Antibody mutations at a helical face of a muconolactone isomerase domain

The binder covers a mostly helical surface, bordered by a short loop, on a muconolactone isomerase domain-containing protein from Chloroflexota. Nonpolar side chains lie among charged and polar ones across this patch. All structures and outcomes here come from computation, and none from experiment.

Target sequence: MRMMLVIQFDPQHLEAMSALIPKEQEHIRELMSKGIVEAIYVSADRTVVWLIMKGESKEQLEQELSAFPLYPYMKTQFIPLV

Starting antibody Fv: VH: QVQLQESGPGLVKPSETLSLTCTVSGGSIIPSYVLYGWIRQPPGKGLEWIGSIFDDGSTSYNPSLKSRVTISVDTSKNQFSLKMNSMTAADTAVYYCARLDFYEDRESRKLLVKGFAYWGQGTLVTVSS VL: QSALTQPPSVSGAPGQRVAISCTGSSANIGRGRSVHWYQQLPRTAPKLLIYGNTNRPSGVPDRFSGSQSGTSASLVITGLQPEDEADYFCQSFDYFSQAYVFGTGTKVTVL

Backbone model:
Amino acid sequence: MRMMLVIQFDPQHLEAMSALIPKEQEHIRELMSKGIVEAIYVSADRTVVWLIMKGESKEQLEQELSAFPLYPYMKTQFIPLV
Amino acid sequence: QVQLQESGPGLVKPSETLSLTCTVSGGSIIPSYVLYGWIRQPPGKGLEWIGSIFDDGSTSYNPSLKSRVTISVDTSKNQFSLKMNSMTAADTAVYYCARLDFYEDRESRKLLVKGFAYWGQGTLVTVSS
Amino acid sequence: QSALTQPPSVSGAPGQRVAISCTGSSANIGRGRSVHWYQQLPRTAPKLLIYGNTNRPSGVPDRFSGSQSGTSASLVITGLQPEDEADYFCQSFDYFSQAYVFGTGTKVTVL
């Protein structure tokens, strides 16, 4: 199944999130190498991310999302894709 | 208590590569969110962040220096290293290693940045022919 | 684009109040709304003095206080003492350059 994740970040925590970006990017690269993340788009102010994920279930993708270093700062919306 | 110590040559010739090592002692407990960095200060001037590294090797660099900087970590030796290529007189500075810490905000329960809480003594690096 | 702007120097007599401004932009202080302060005594490494705008690490006297508003921050020293004579730097993160940025530094002189 494929899902689009619309991820919003709390602007009050931008400094902490920016410090953790290197770990976030490494985790994204790992998931891209596994085919779990197909694409990522980032807003110019870096407060919104669109992530296309592929996996066997929504539950698996939620578990993969929870492992992101920035997960504590995320507000997420899952949108199923064809 | 965490202590940081820089080591490396104090003199580098123009166009050569600077190589510095920071040794971390005093032990941290479980530093899941501890970031090690290199910061320099030209004589009589301010501070400039060079770059940072997590213990997993994830790095970030000052964009103005990124093309000639490499930071690495050897967790088995509790050491972090800086290599800076193509040194010029403008790179003469005191070089510090430092540790950026996080703390938990009790109200939001999220991590916030505590800043560079620990610093080495600094080592002067002079670029001279 | 490189640094946060601070006055080059401020001075005061013992017991007086001095304030150090730190001026940034919407790309750094105005966005992250987080400023840290460091004290650098002569020929020593910087020492964390204030973090997260207002918090004092253990061992920092309460005569040091910080604030942040808009794109700027301020460090205030009350009851100025001879040992407070040092350089003071603010620090933030610049979101667009993705770099930690320091202020230009302020020398505090105790008269």

HC and LC mark the binder's heavy and light chains, each numbered sequentially; residues without a prefix belong to the target. Initially, the HC covers A16, A19, L20, P22 and K23 and reaches H13, E15, P72 and Y73. The LC meets L14, E15, S18, D45 and R46. Each round mutates the template, the best design so far, and is judged against it.

1. What does HC S32K + LC H36N do? The calculation strongly disfavors it. HC S32 in CDR-H1 has no steady target contact, while LC H36 in CDR-L1 hydrogen-bonds to E15. The shorter asparagine may miss that carboxylate, but the variant has no reliable pose, and neither mutation is tested alone.

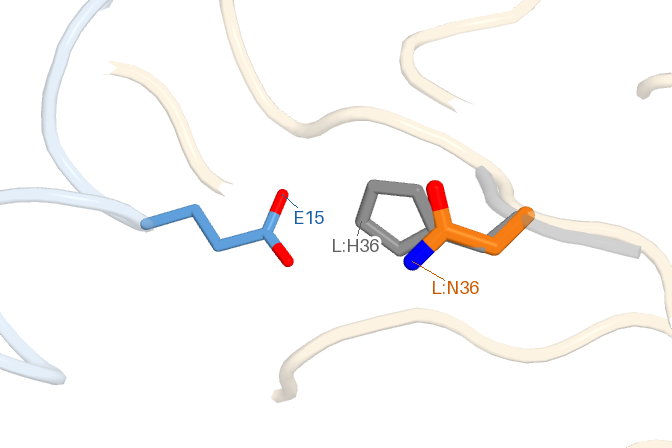
LC H36N near target E15, with the old side chain gray, the new one orange and the target blue. Each close-up shows one of several predicted models, with close polar atoms joined by dashes; some don't hold up in repeat predictions, and the text doesn't count them.

2. How does HC F102P fare? It is heavily disfavored. In the template, this CDR-H3 phenylalanine rests on A16, A19 and L20. Proline removes the aromatic ring and constrains the backbone, either of which could explain why the variant cannot be placed with confidence.

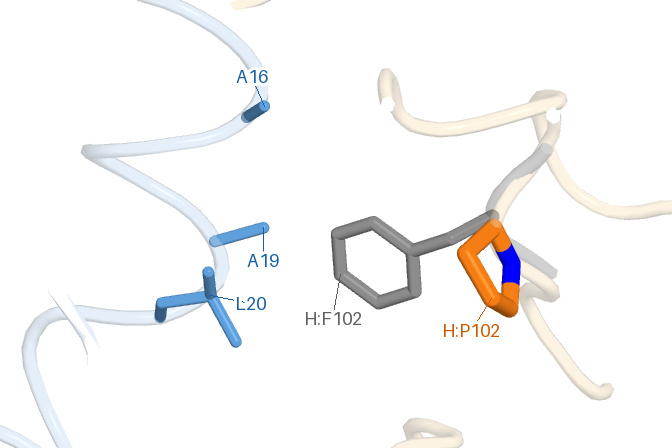
HC F102P, laid onto the earlier pose, with target A16, A19 and L20.

3. What follows from LC N28Y? The calculation disfavors it. This CDR-L1 asparagine makes no lasting contact with the target, and the variant's pose is uncertain, so contacts do not explain the loss.

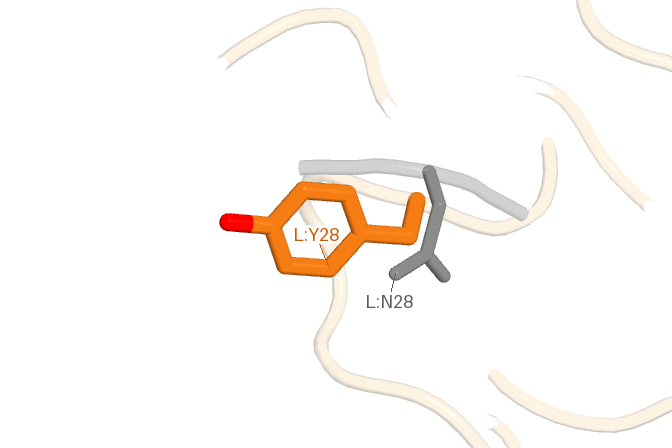
LC N28Y, laid onto the earlier pose, with no target residue near enough to draw.

4. Does LC F96L change the prediction? Yes, it is disfavored. The CDR-L3 phenylalanine has no steady target partner, and the leucine variant gives no dependable pose. The ring might support its own loop, but the contacts offer no explanation.

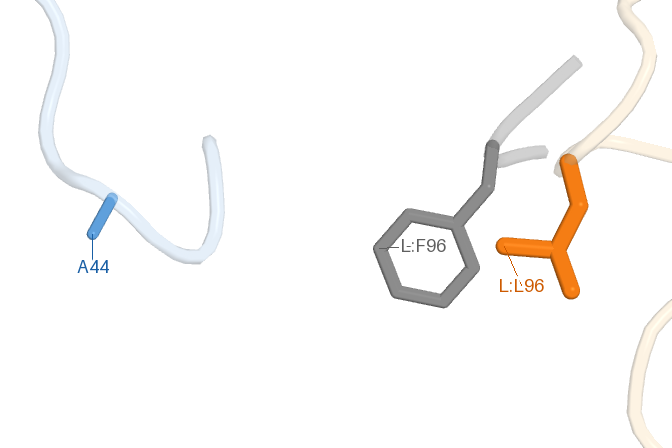
LC F96L with target A44.

5. What happens with HC L100K? It is strongly favored and becomes the template. The CDR-H3 leucine has no steady target contact, whereas lysine forms a salt bridge with E15. The pose shifts: HC R109 meets P72, HC L111 meets L20 and LC R31 meets P11. Meanwhile, HC F54 leaves L20 and K23, and HC D56 loses its salt bridge to K23. Pairing the charge of E15, together with the new packing, apparently outweighs those losses.

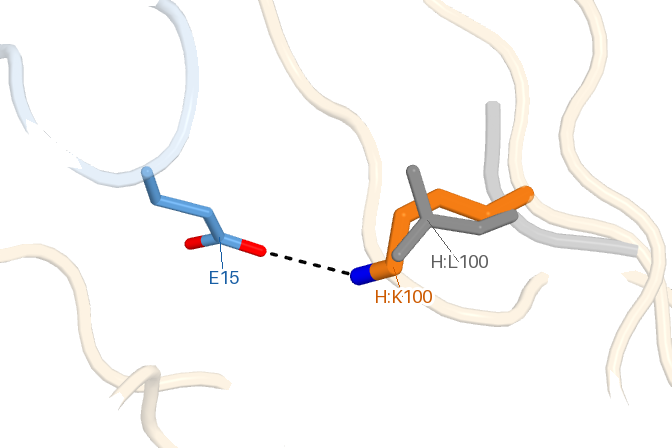
HC L100K and target E15, with the old binder laid onto the new pose.

6. Where does LC R31P lead? The variant is strongly disfavored. The CDR-L1 arginine lies against P11 and forms a salt bridge with D45. Proline has neither its reach nor its charge and may also bend the loop, although no trustworthy pose emerges to show this.

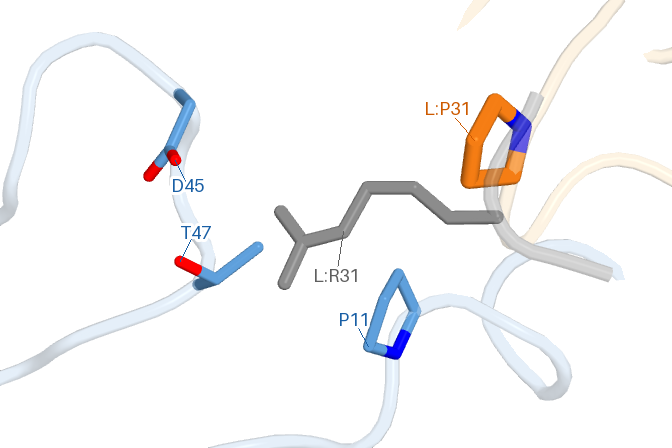
LC R31P with target P11, D45 and T47.

7. How is LC R33Y judged? The calculation disfavors it by a wide margin. This CDR-L1 arginine also rests against P11. A rigid aromatic ring may fit poorly where a flexible, positive side chain sits, but the tyrosine's placement is unresolved.

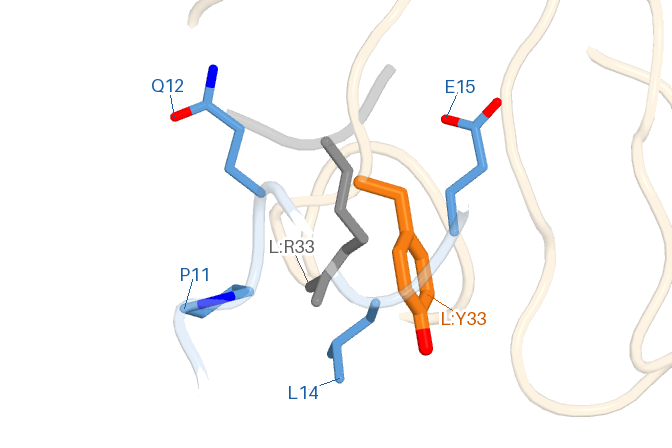
LC R33Y with target P11, Q12, L14 and E15.

8. What comes of HC K100R + HC L111I? The pair is strongly disfavored. In the template's CDR-H3, HC K100 pairs with E15, while HC L111 touches L20 and makes a backbone hydrogen bond to Y73. Both mutations preserve chemical class, which suggests that shape matters. The pose is uncertain, and either could be responsible.

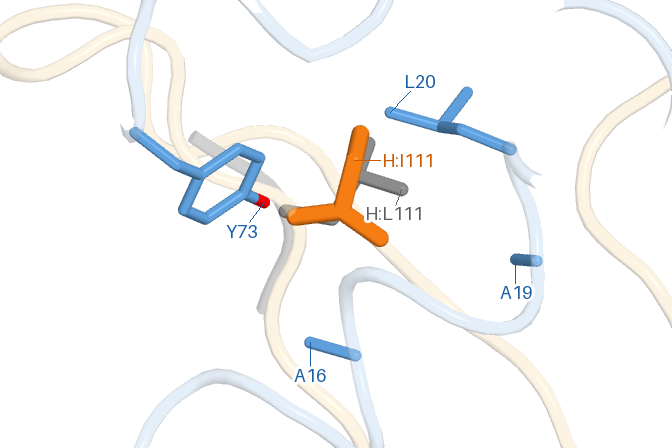
HC L111I with target A16, A19, L20 and Y73.

9. How does HC L111W + LC F93S compare? It is heavily disfavored and yields no reliable pose. Tryptophan may crowd the leucine's place beside L20, while serine removes the CDR-L3 ring that covers L14 and E15. The two effects cannot be separated here.

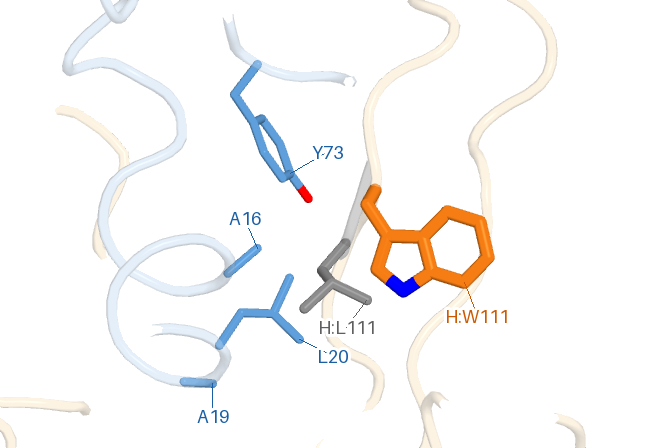
HC L111W with target A16, A19, L20 and Y73.

10. What is the effect of HC F54V + LC S34T? The calculation strongly disfavors the combination. HC F54 in CDR-H2 sits against A19, and LC S34 in CDR-L1 grazes Q12 and E15. Valine may fall short, or threonine's extra methyl may lack room; the uncertain pose settles neither possibility.

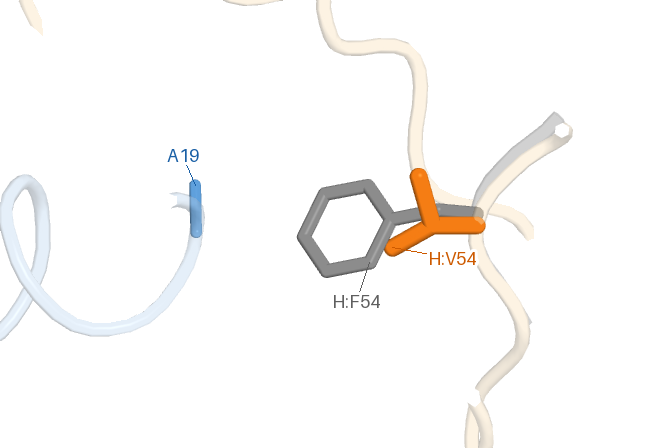
HC F54V, laid onto the earlier pose, with target A19.

11. What about HC K100R + LC Y100S? This pair is strongly disfavored, with no dependable placement. Both original residues meet E15, the lysine through its charge and the CDR-L3 tyrosine through packing. Disturbing that arrangement is a plausible cause. HC K100R again has a companion mutation, so its own effect is unknown.

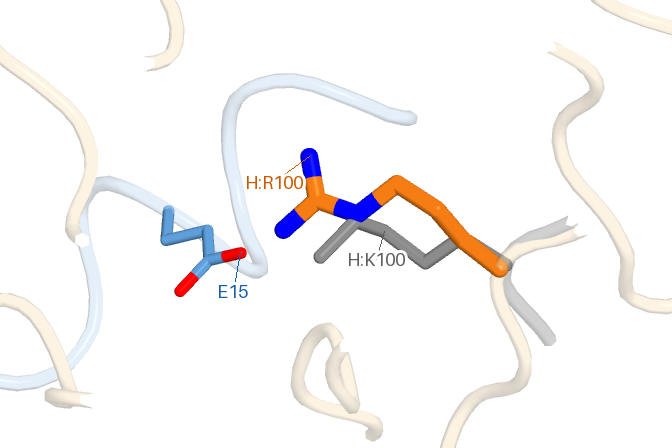
HC K100R, laid onto the earlier pose, with target E15.

12. Does LC Y95T make a difference? It is disfavored by a large margin. The CDR-L3 tyrosine spans L14, D45 and R46, with a backbone hydrogen bond to R46. Threonine keeps only L14, and HC V113 also loses A16. The large ring appears to bridge the target's helix and loop in a way a short side chain cannot.

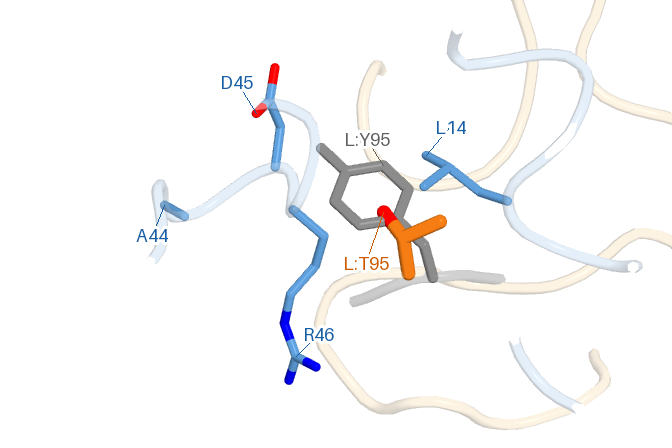
LC Y95T with target L14, A44, D45 and R46.

13. How does HC Y33I + LC G32N fare? The calculation favors it, and both mutations enter the template. In CDR-H1, tyrosine against L20 gives way to isoleucine against A19, a compact nonpolar pairing. In CDR-L1, a glycine that only brushes Q12 becomes an asparagine that hydrogen-bonds to it. This round alone cannot divide the credit.

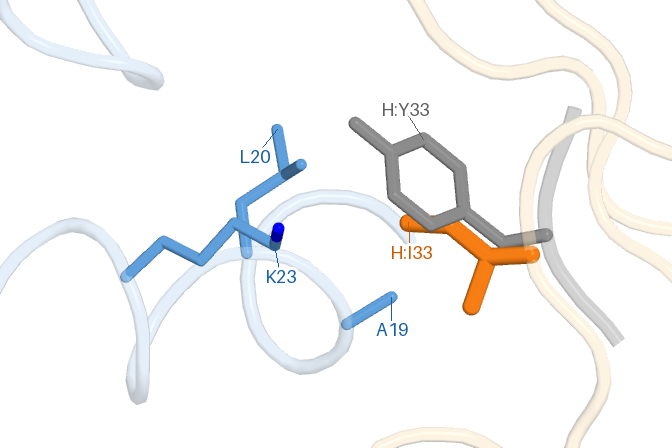
HC Y33I with target A19, L20 and K23.

14. What does LC S34R do? It is strongly disfavored. The serine only skims E15, and the arginine variant cannot be placed reliably. Although its charge complements glutamate, arginine may simply be too large for this position.

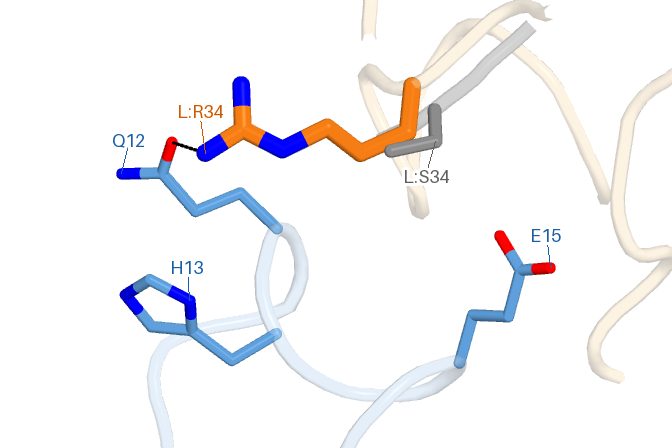
LC S34R with target Q12, H13 and E15.

15. How does LC R33Y behave on the present template? The calculation again strongly disfavors it. Arginine still contacts P11, and tyrosine again leaves the pose unresolved. The preference thus holds with either glycine or asparagine next door.

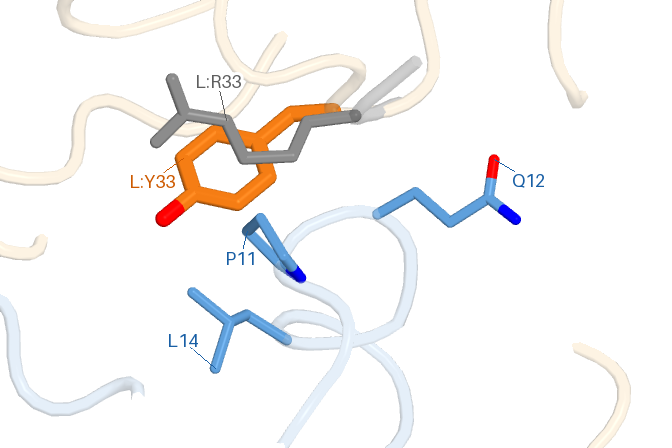
LC R33Y with target P11, Q12 and L14.

16. What follows from the reversion LC N32G? The outcome is about even, and the template keeps asparagine. The hydrogen bond to Q12 fades to a glancing contact at little apparent cost. Because this variant retains HC Y33I, that mutation probably supplies most of the gain in round 13.

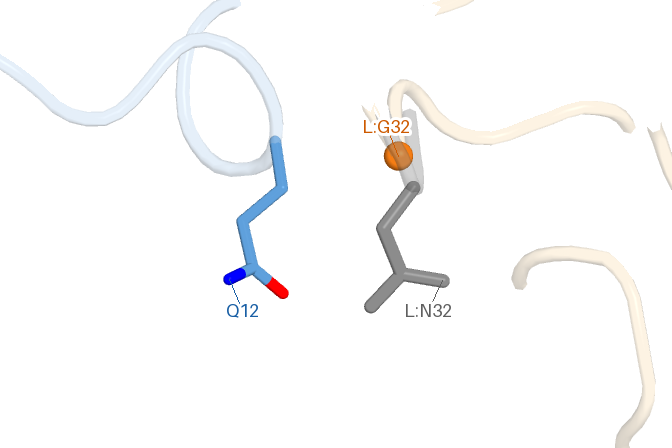
LC N32G with target Q12.

17. Where does LC F93I lead? It is disfavored. Isoleucine keeps L14 and E15 but loses S18. Nearby, LC N32 trades its Q12 hydrogen bond for contact with L14, LC R33 leaves P11, and LC Y95 exchanges its backbone hydrogen bond with R46 for a bond to the D45 backbone. The broader phenylalanine may seat the LC better along the helix.

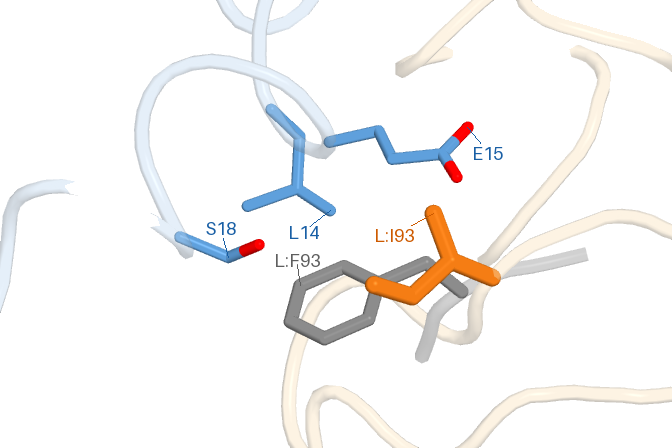
LC F93I with target L14, E15 and S18.

18. What happens with LC Q91E? It is favored by the calculation and joins the template. The CDR-L3 glutamine has no steady target contact, while glutamate lies close to E15, where like charges should repel. HC F102 gains contact with A16, and LC Y95 loses its backbone hydrogen bond to R46. HC K100 might offset the added charge, but the contacts do not clearly explain the gain.

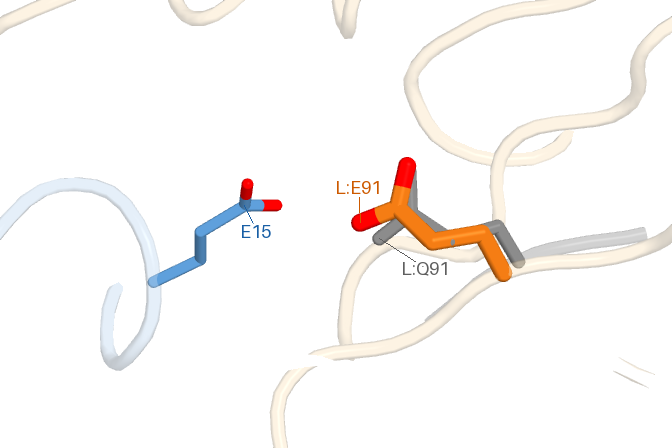
LC Q91E with target E15.

The best design carries HC Y33I + HC L100K + LC G32N + LC Q91E. It is strongly favored over the start, and its interface is predicted with confidence.

Final sequence: VH: QVQLQESGPGLVKPSETLSLTCTVSGGSIIPSIVLYGWIRQPPGKGLEWIGSIFDDGSTSYNPSLKSRVTISVDTSKNQFSLKMNSMTAADTAVYYCARKDFYEDRESRKLLVKGFAYWGQGTLVTVSS VL: QSALTQPPSVSGAPGQRVAISCTGSSANIGRNRSVHWYQQLPRTAPKLLIYGNTNRPSGVPDRFSGSQSGTSASLVITGLQPEDEADYFCESFDYFSQAYVFGTGTKVTVL

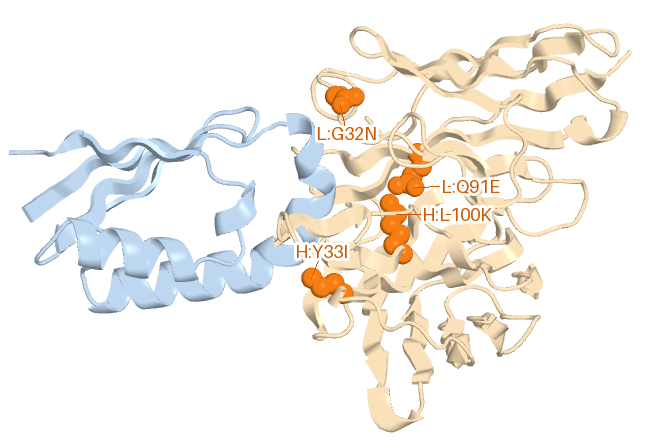
The final complex, with the target pale blue, the binder pale orange and side chains that differ from the start as orange spheres.

The predictions favor a binder organized around target E15. Lysine at HC 100 supplies a salt bridge and the clearest gain, while LC H36 and LC Y100 provide hydrogen bonds. Glutamate is favored at LC 91, for uncertain reasons.

Around this center, the calculation prefers aromatic rings at LC 93, over L14, E15 and S18, and at LC 95, reaching D45 and R46. It prefers the arginines at LC 31 and LC 33 beside P11, the former also pairing with D45. The A16, A19 and L20 patch suits nonpolar partners: HC F102, probably HC I33, and HC F54 and HC L111, though these last two are changed only in paired mutations.

For predicted binding, avoid shrinking the contacting rings, placing proline at HC 102 or LC 31, or introducing tyrosine at LC 33 or arginine at LC 34. The Q12 hydrogen bond appears optional, and the K23 salt bridge can be given up for a pose that pairs lysine with E15.